The surface this nanobody covers is mostly helical, with leucines and a methionine lying among charged and polar side chains. It belongs to LYR motif-containing protein 2 from Chlamydomonadales. All structures and outcomes described here are computed, and none has been measured.

Target sequence: MPASPAQGLRHFIYRSQVLSVYRQFVRASRSLGNGPQRAELVREVRANFDAQKQVADLQAIKFHLSEARKRLEQLQNMLGLQR

Starting nanobody, numbered sequentially along the chain: QVQLQESGGGLVQAGGSLRLSCAASGRTDGLYAMGWFRQAPGKEREFVTAIRWSDGRTNYADSVKGRFTISRDNAKNTAYLQMNSLKPEDTAVYYCAGLFLSGTFRPGQLLYWGQGTQVTVSS

Backbone model:
């Protein structure tokens, strides 16, 4: 948990970037249609996003953001979606 | 829970061909897509190709289009990668990847990976 307004703002900015990547995962999942396969993917992605809300260390958040972008690219490629 | 068993790698001269196989076993009822990524020494793992299990739609990295062909055998839960006109820059460890969207949920993991198989293309 951030202890100061400046730390809180930086955490907010990075969490906003993580949320943006989460939204891109959800958008990519639309290619799965409206069924249990899409629901399962969205649940898995949400669980990963929710786990990152527990992280207070900025370097760990930056690492997670980099890894999430790699996973998004991998998913887009596996679904046939180009950048 | 799911195992991806790869085979078919090896050493080949430039211009040659190899065929890779990736067989999924265990709890495979959620198989949505299979494909390959590759990693050369000192480089990031990069996408090669994938095939959607339901309809066979394919996606290829630009660097392999026209030379590599992915196919599948639904009955065997197996994907095949035919690699033709191989070049030294294709030298890498090739990793099978599987996207499974049923029953087996692990936070932070979207893809299952095989053990990797070495492909070496000599000039």

At the outset, the binder's CDR3 lies along the target from Gln37 to Ala47 and also joins framework and CDR2 residues around the target's Met78. Each trial modifies the working design, the best one so far.

The first trial makes the replacement F105S in CDR3, and predicted affinity is higher. Phenylalanine rested against the target's Arg43, Glu44 and Ala47, whereas serine hydrogen-bonds to Arg43. The backbone of binder residues 101 and 102 also gains hydrogen bonds to the target's Gln37 and Glu40, suggesting that a small polar residue lets the loop settle against this charged stretch. Ser105 enters the working design.

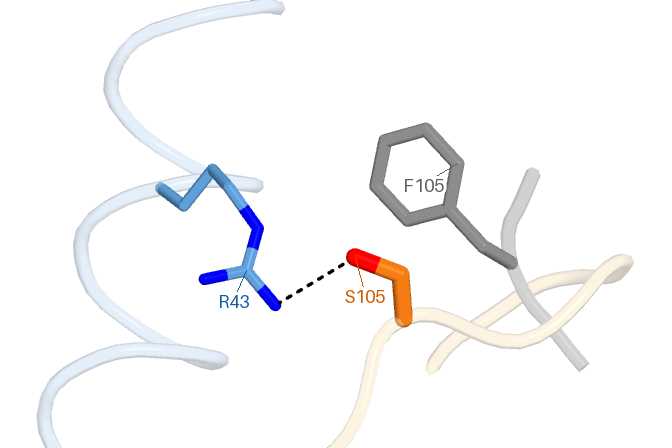
F105S beside target Arg43, with the old binder laid onto the new pose, the old side chain gray, the new one orange and target residues blue. These views use one predicted model apiece and draw its polar contacts as dashes; the description keeps to bonds found in a majority of the models.

With L111N, also in CDR3, the nanobody is expected to be a far weaker binder. Leucine packed against the target's Leu75 and Met78, but asparagine only grazes Gln74 and Met78. A polar amide is probably a poor partner for this hydrophobic patch, and Leu111 stays.

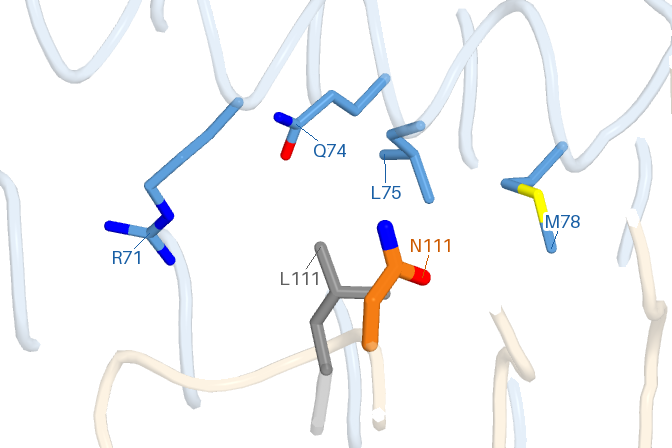
L111N with target Arg71, Gln74, Leu75 and Met78.

The CDR2 replacement N59H ranks higher. Histidine keeps the hydrogen bond that asparagine made to the backbone of target Asn77 and adds packing against Gly80. Its flat ring plausibly suits the exposed backbone at a glycine. His59 is carried forward.

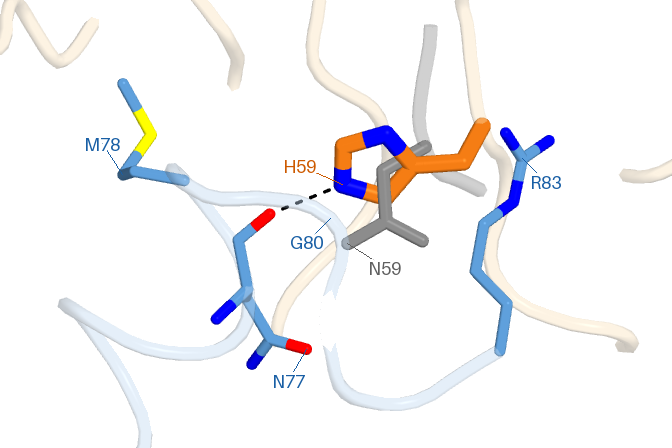
N59H with target Asn77, Met78, Gly80 and Arg83.

G35Y, in CDR1, ranks far lower. The binder's glycine lay just within reach of target Met78, and the tyrosine variant cannot be placed reliably on the target. There may be no room for a ring here, although there are no new contacts from which to judge. Gly35 remains.

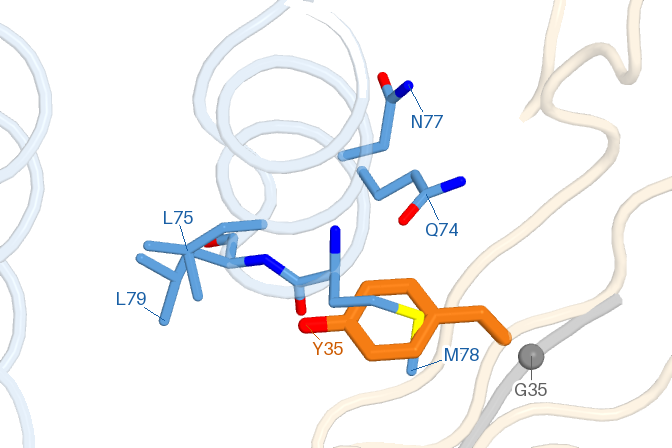
G35Y laid onto the earlier design's pose, near target Gln74, Leu75, Asn77, Met78 and Leu79.

L111R is predicted to destabilize the complex. This CDR3 position gives up leucine's contact with target Met78, and the arginine lies against target Arg71 instead. Lost hydrophobic packing and repulsion between positive charges probably both contribute, so leucine is kept.

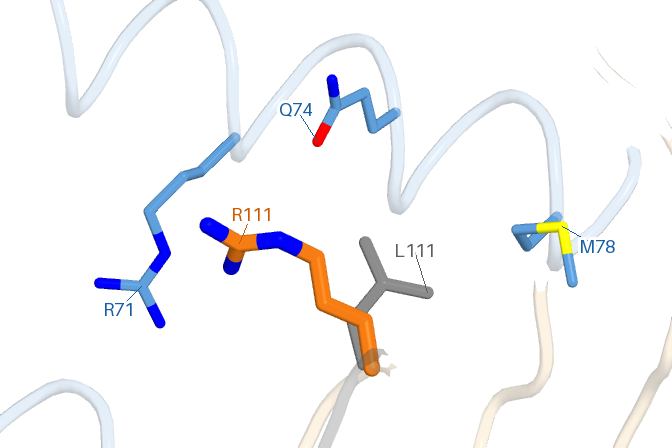
L111R with target Arg71, Gln74 and Met78.

The next trial combines M34D in CDR1 with G103F in CDR3, and predicted affinity is much lower. Position 34 scarcely reaches target Met78 as either residue, but it usually faces a nanobody's core, where a charge is costly. Phe103 loses glycine's backbone hydrogen bond to target Glu40, and the neighboring backbone bonds to Gln37 and Glu40 disappear too. Either replacement could be responsible, and both are dropped.

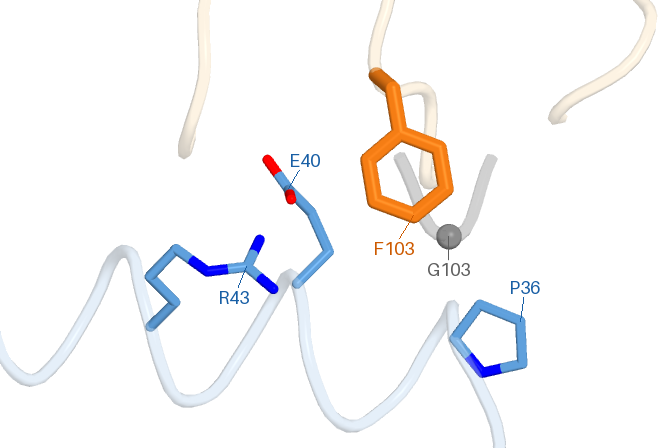
G103F near target Pro36, Glu40 and Arg43, with the old binder laid onto the new pose.

S102H leaves the ranking about the same. Both residues hydrogen-bond to target Glu40 through their backbone, which may explain why this CDR3 position accepts a larger side chain. The working design retains serine.

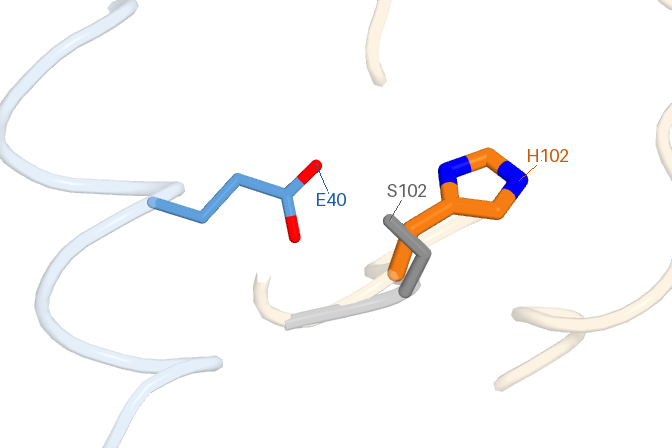
S102H beside target Glu40.

The CDR3 replacement G108L is expected to reduce affinity. Glycine hardly met target Glu44, while leucine packs against Phe25, Val45, Asn48 and Ala68 and makes a backbone hydrogen bond to Arg71. However, binder residues 101 and 102 lose their backbone bonds to the target's Gln37 and Glu40. The new packing seems to come at the expense of the rest of the loop, and Gly108 stays.

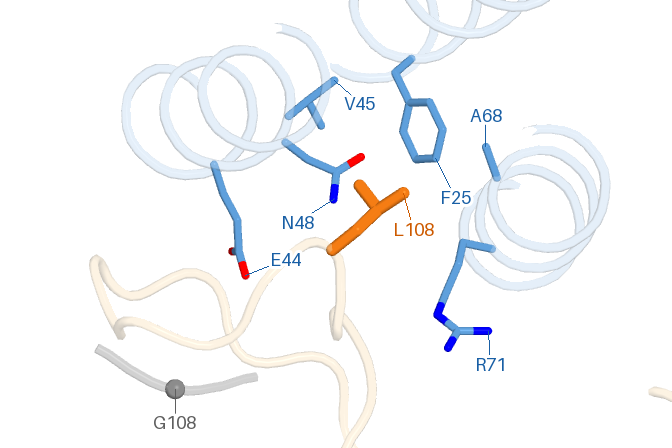
G108L among target Phe25, Glu44, Val45, Asn48, Ala68 and Arg71, with the old binder laid onto the new pose.

Together, L99A and S102T in CDR3 rank far lower. Leucine covered the target's Leu75, Met78 and Leu79, of which alanine only brushes Met78. Threonine loses serine's backbone bond to target Glu40, and the binder shifts position. The missing hydrophobic bulk is a likely cause, but the trial cannot separate the two replacements. Neither is kept.

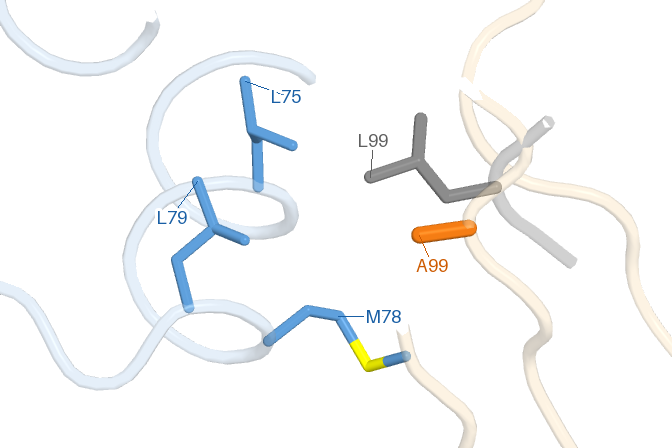
L99A with target Leu75, Met78 and Leu79.

Another CDR3 pair, L101K and S105Y, is predicted to destabilize the complex greatly. Leu101 packed against the target's Leu32, Gln37, Glu40 and Leu41 and bonded through its backbone to Gln37; lysine keeps only Glu40, forming a salt bridge. Ser105, by now only lightly touching target Arg43, becomes a tyrosine lying on Leu41 and Glu44, and the binder again moves. The new contacts apparently cannot repay the lost fit, and the pair is discarded.

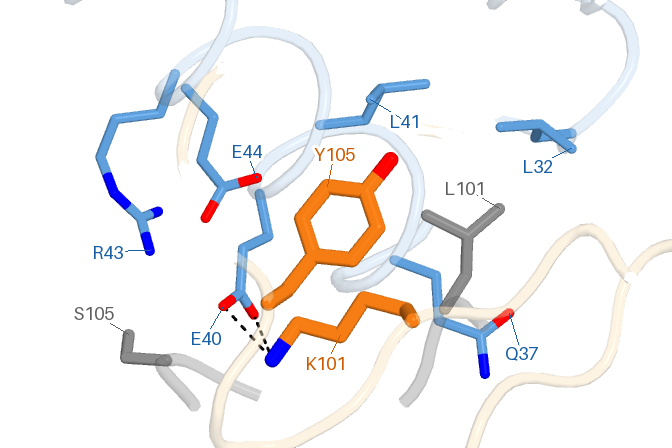
L101K and S105Y with target Leu32, Gln37, Glu40, Leu41, Arg43 and Glu44.

Predicted affinity is essentially unchanged by L110I in CDR3. Isoleucine loses leucine's contact with target Glu40 but still covers Leu41 and Glu44, as might be expected of a similarly sized hydrophobic residue. Leu110 remains.

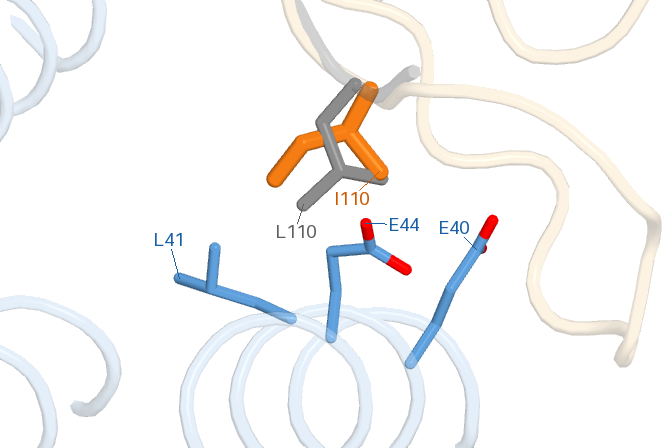
L110I with target Glu40, Leu41 and Glu44.

H59S gives what is expected to be a weaker binder. Serine barely reaches target Asn77, losing both the hydrogen bond to its backbone and the packing on Gly80. This CDR2 position appears to need a longer side chain, so histidine stays.

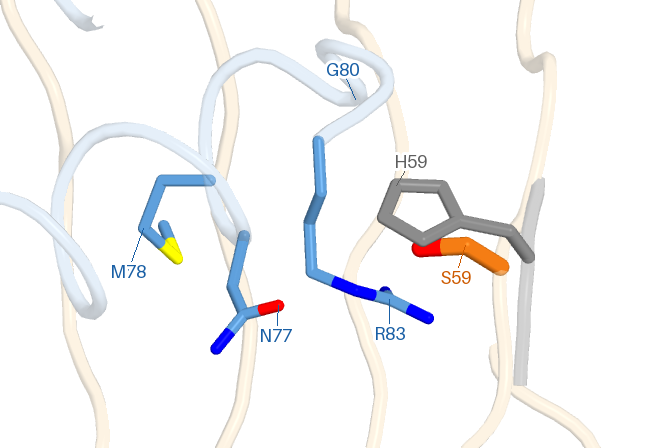
H59S with target Asn77, Met78, Gly80 and Arg83.

When A33V in CDR1 accompanies G103V in CDR3, the design ranks far lower. Val33 packs against target Met78, which alanine only skimmed. Val103 has no lasting target contact, and the backbone bonds from binder residues 101 to 103 to Gln37 and Glu40 vanish. The same loss accompanied Phe103, suggesting that the loop needs glycine's flexibility, although neither trial changes this position alone. Both valines are rejected.

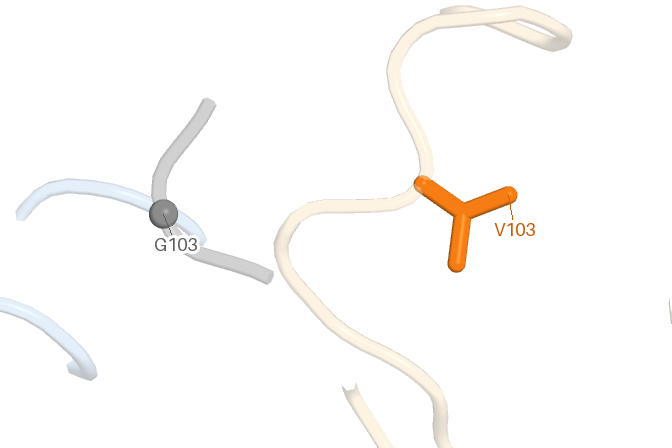
G103V with the old binder laid onto the new pose and no target residue near enough to draw.

F100L makes no appreciable difference to the ranking. Neither side chain at this CDR3 position does more than brush target Glu40, so little seems to be at stake. Phe100 is retained.

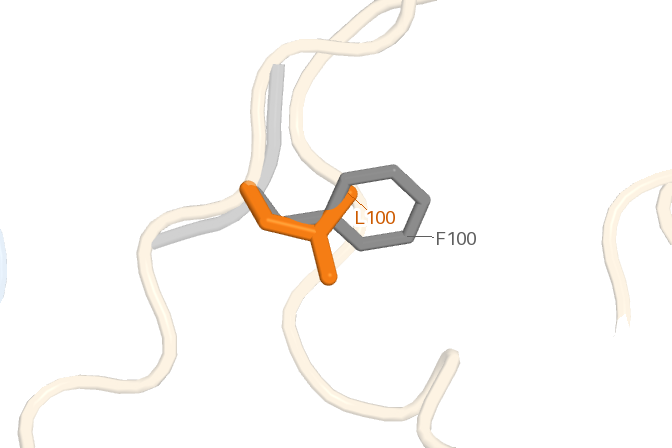
F100L, with no target residue close enough to show.

S102R and L110F, both in CDR3, together leave predicted affinity about level. Arginine preserves the backbone bond to target Glu40. Phenylalanine keeps the target's Leu41 and Glu44 and exchanges Glu40 for Val45 and Leu75, while the binder's Leu111 loses its packing on target Met78. Gains and losses may cancel, and the working design is unchanged.

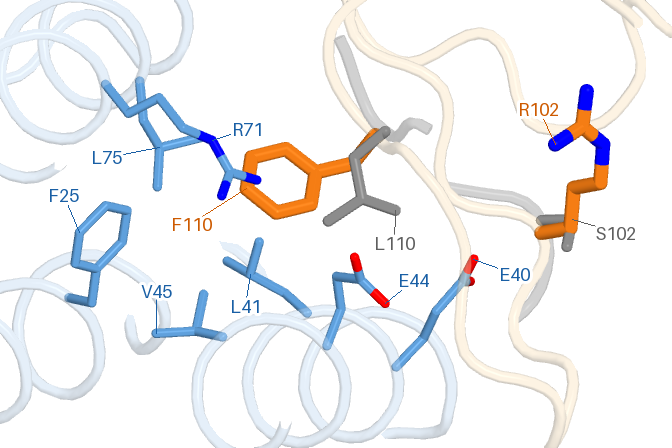
L110F and S102R with target Phe25, Glu40, Leu41, Glu44, Val45, Arg71 and Leu75.

Pairing A33S in CDR1 with L111F in CDR3 is expected to enhance affinity. Serine's hydroxyl allows a hydrogen bond to the backbone of target Met78 that alanine's methyl group could not make. Phenylalanine extends leucine's contact with Met78 to the target's Gln74 and Leu75, plausibly covering the hydrophobic patch more fully. Their separate contributions are unknown, and both join the working design.

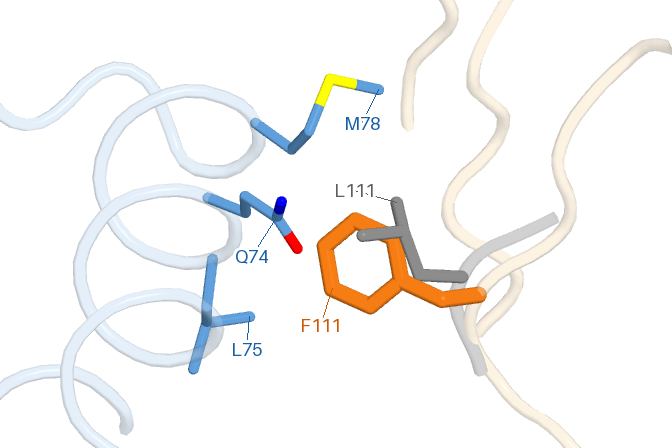
L111F with target Gln74, Leu75 and Met78.

With T104K in CDR3, the design ranks about as before. Threonine's backbone hydrogen bond to target Arg43 is lost, and lysine makes only glancing contact with Glu40 and Arg43. The contacts do not explain why this loss costs so little. Thr104 stays.

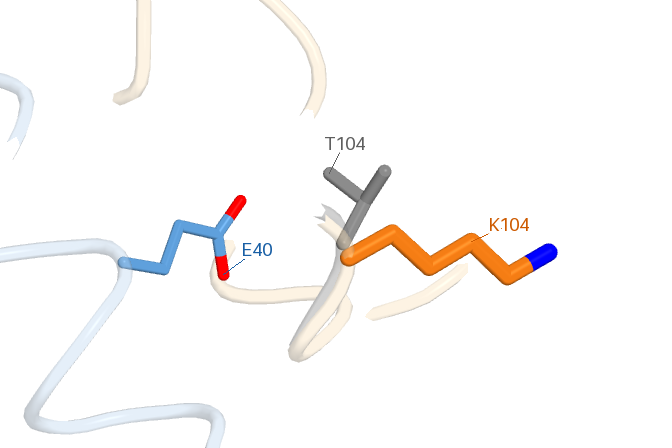
T104K near target Glu40.

The best design overall carries A33S, N59H, F105S and L111F, and it ranks far higher than the starting nanobody, with a confidently predicted interface.

Final sequence: QVQLQESGGGLVQAGGSLRLSCAASGRTDGLYSMGWFRQAPGKEREFVTAIRWSDGRTHYADSVKGRFTISRDNAKNTAYLQMNSLKPEDTAVYYCAGLFLSGTSRPGQLFYWGQGTQVTVSS

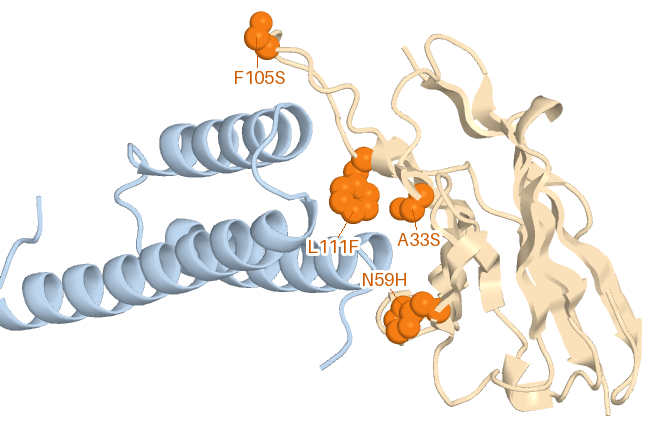
The final complex, with the target pale blue, the binder pale orange and the side chains that differ from the start as orange spheres.

On this target, the predictions favor hydrophobic cover for Leu75, Met78 and Leu79, supplied by the binder's Leu99 and Phe111 with support from framework Phe37. At the edge of that patch they favor the binder's Ser33, bonded to the backbone of target Met78, and His59, resting on target Gly80. Along the charged helix they favor a CDR3 that lays Leu101 against the target's Leu32 and Leu41 and offers its backbone to Gln37, Glu40, Arg43 and Glu44, with glycines at binder positions 103 and 108 and a small polar residue at 105.

Binder positions 100, 102 and 104 tolerate some variation, and 110 accepts other hydrophobic residues. The predictions argue against a polar or positive side chain at 111, a short one at 59 and bulk at 35 or 108. On the evidence of paired replacements only, they also discourage shrinking Leu99, placing a charge at 34 or 101, or giving up Gly103.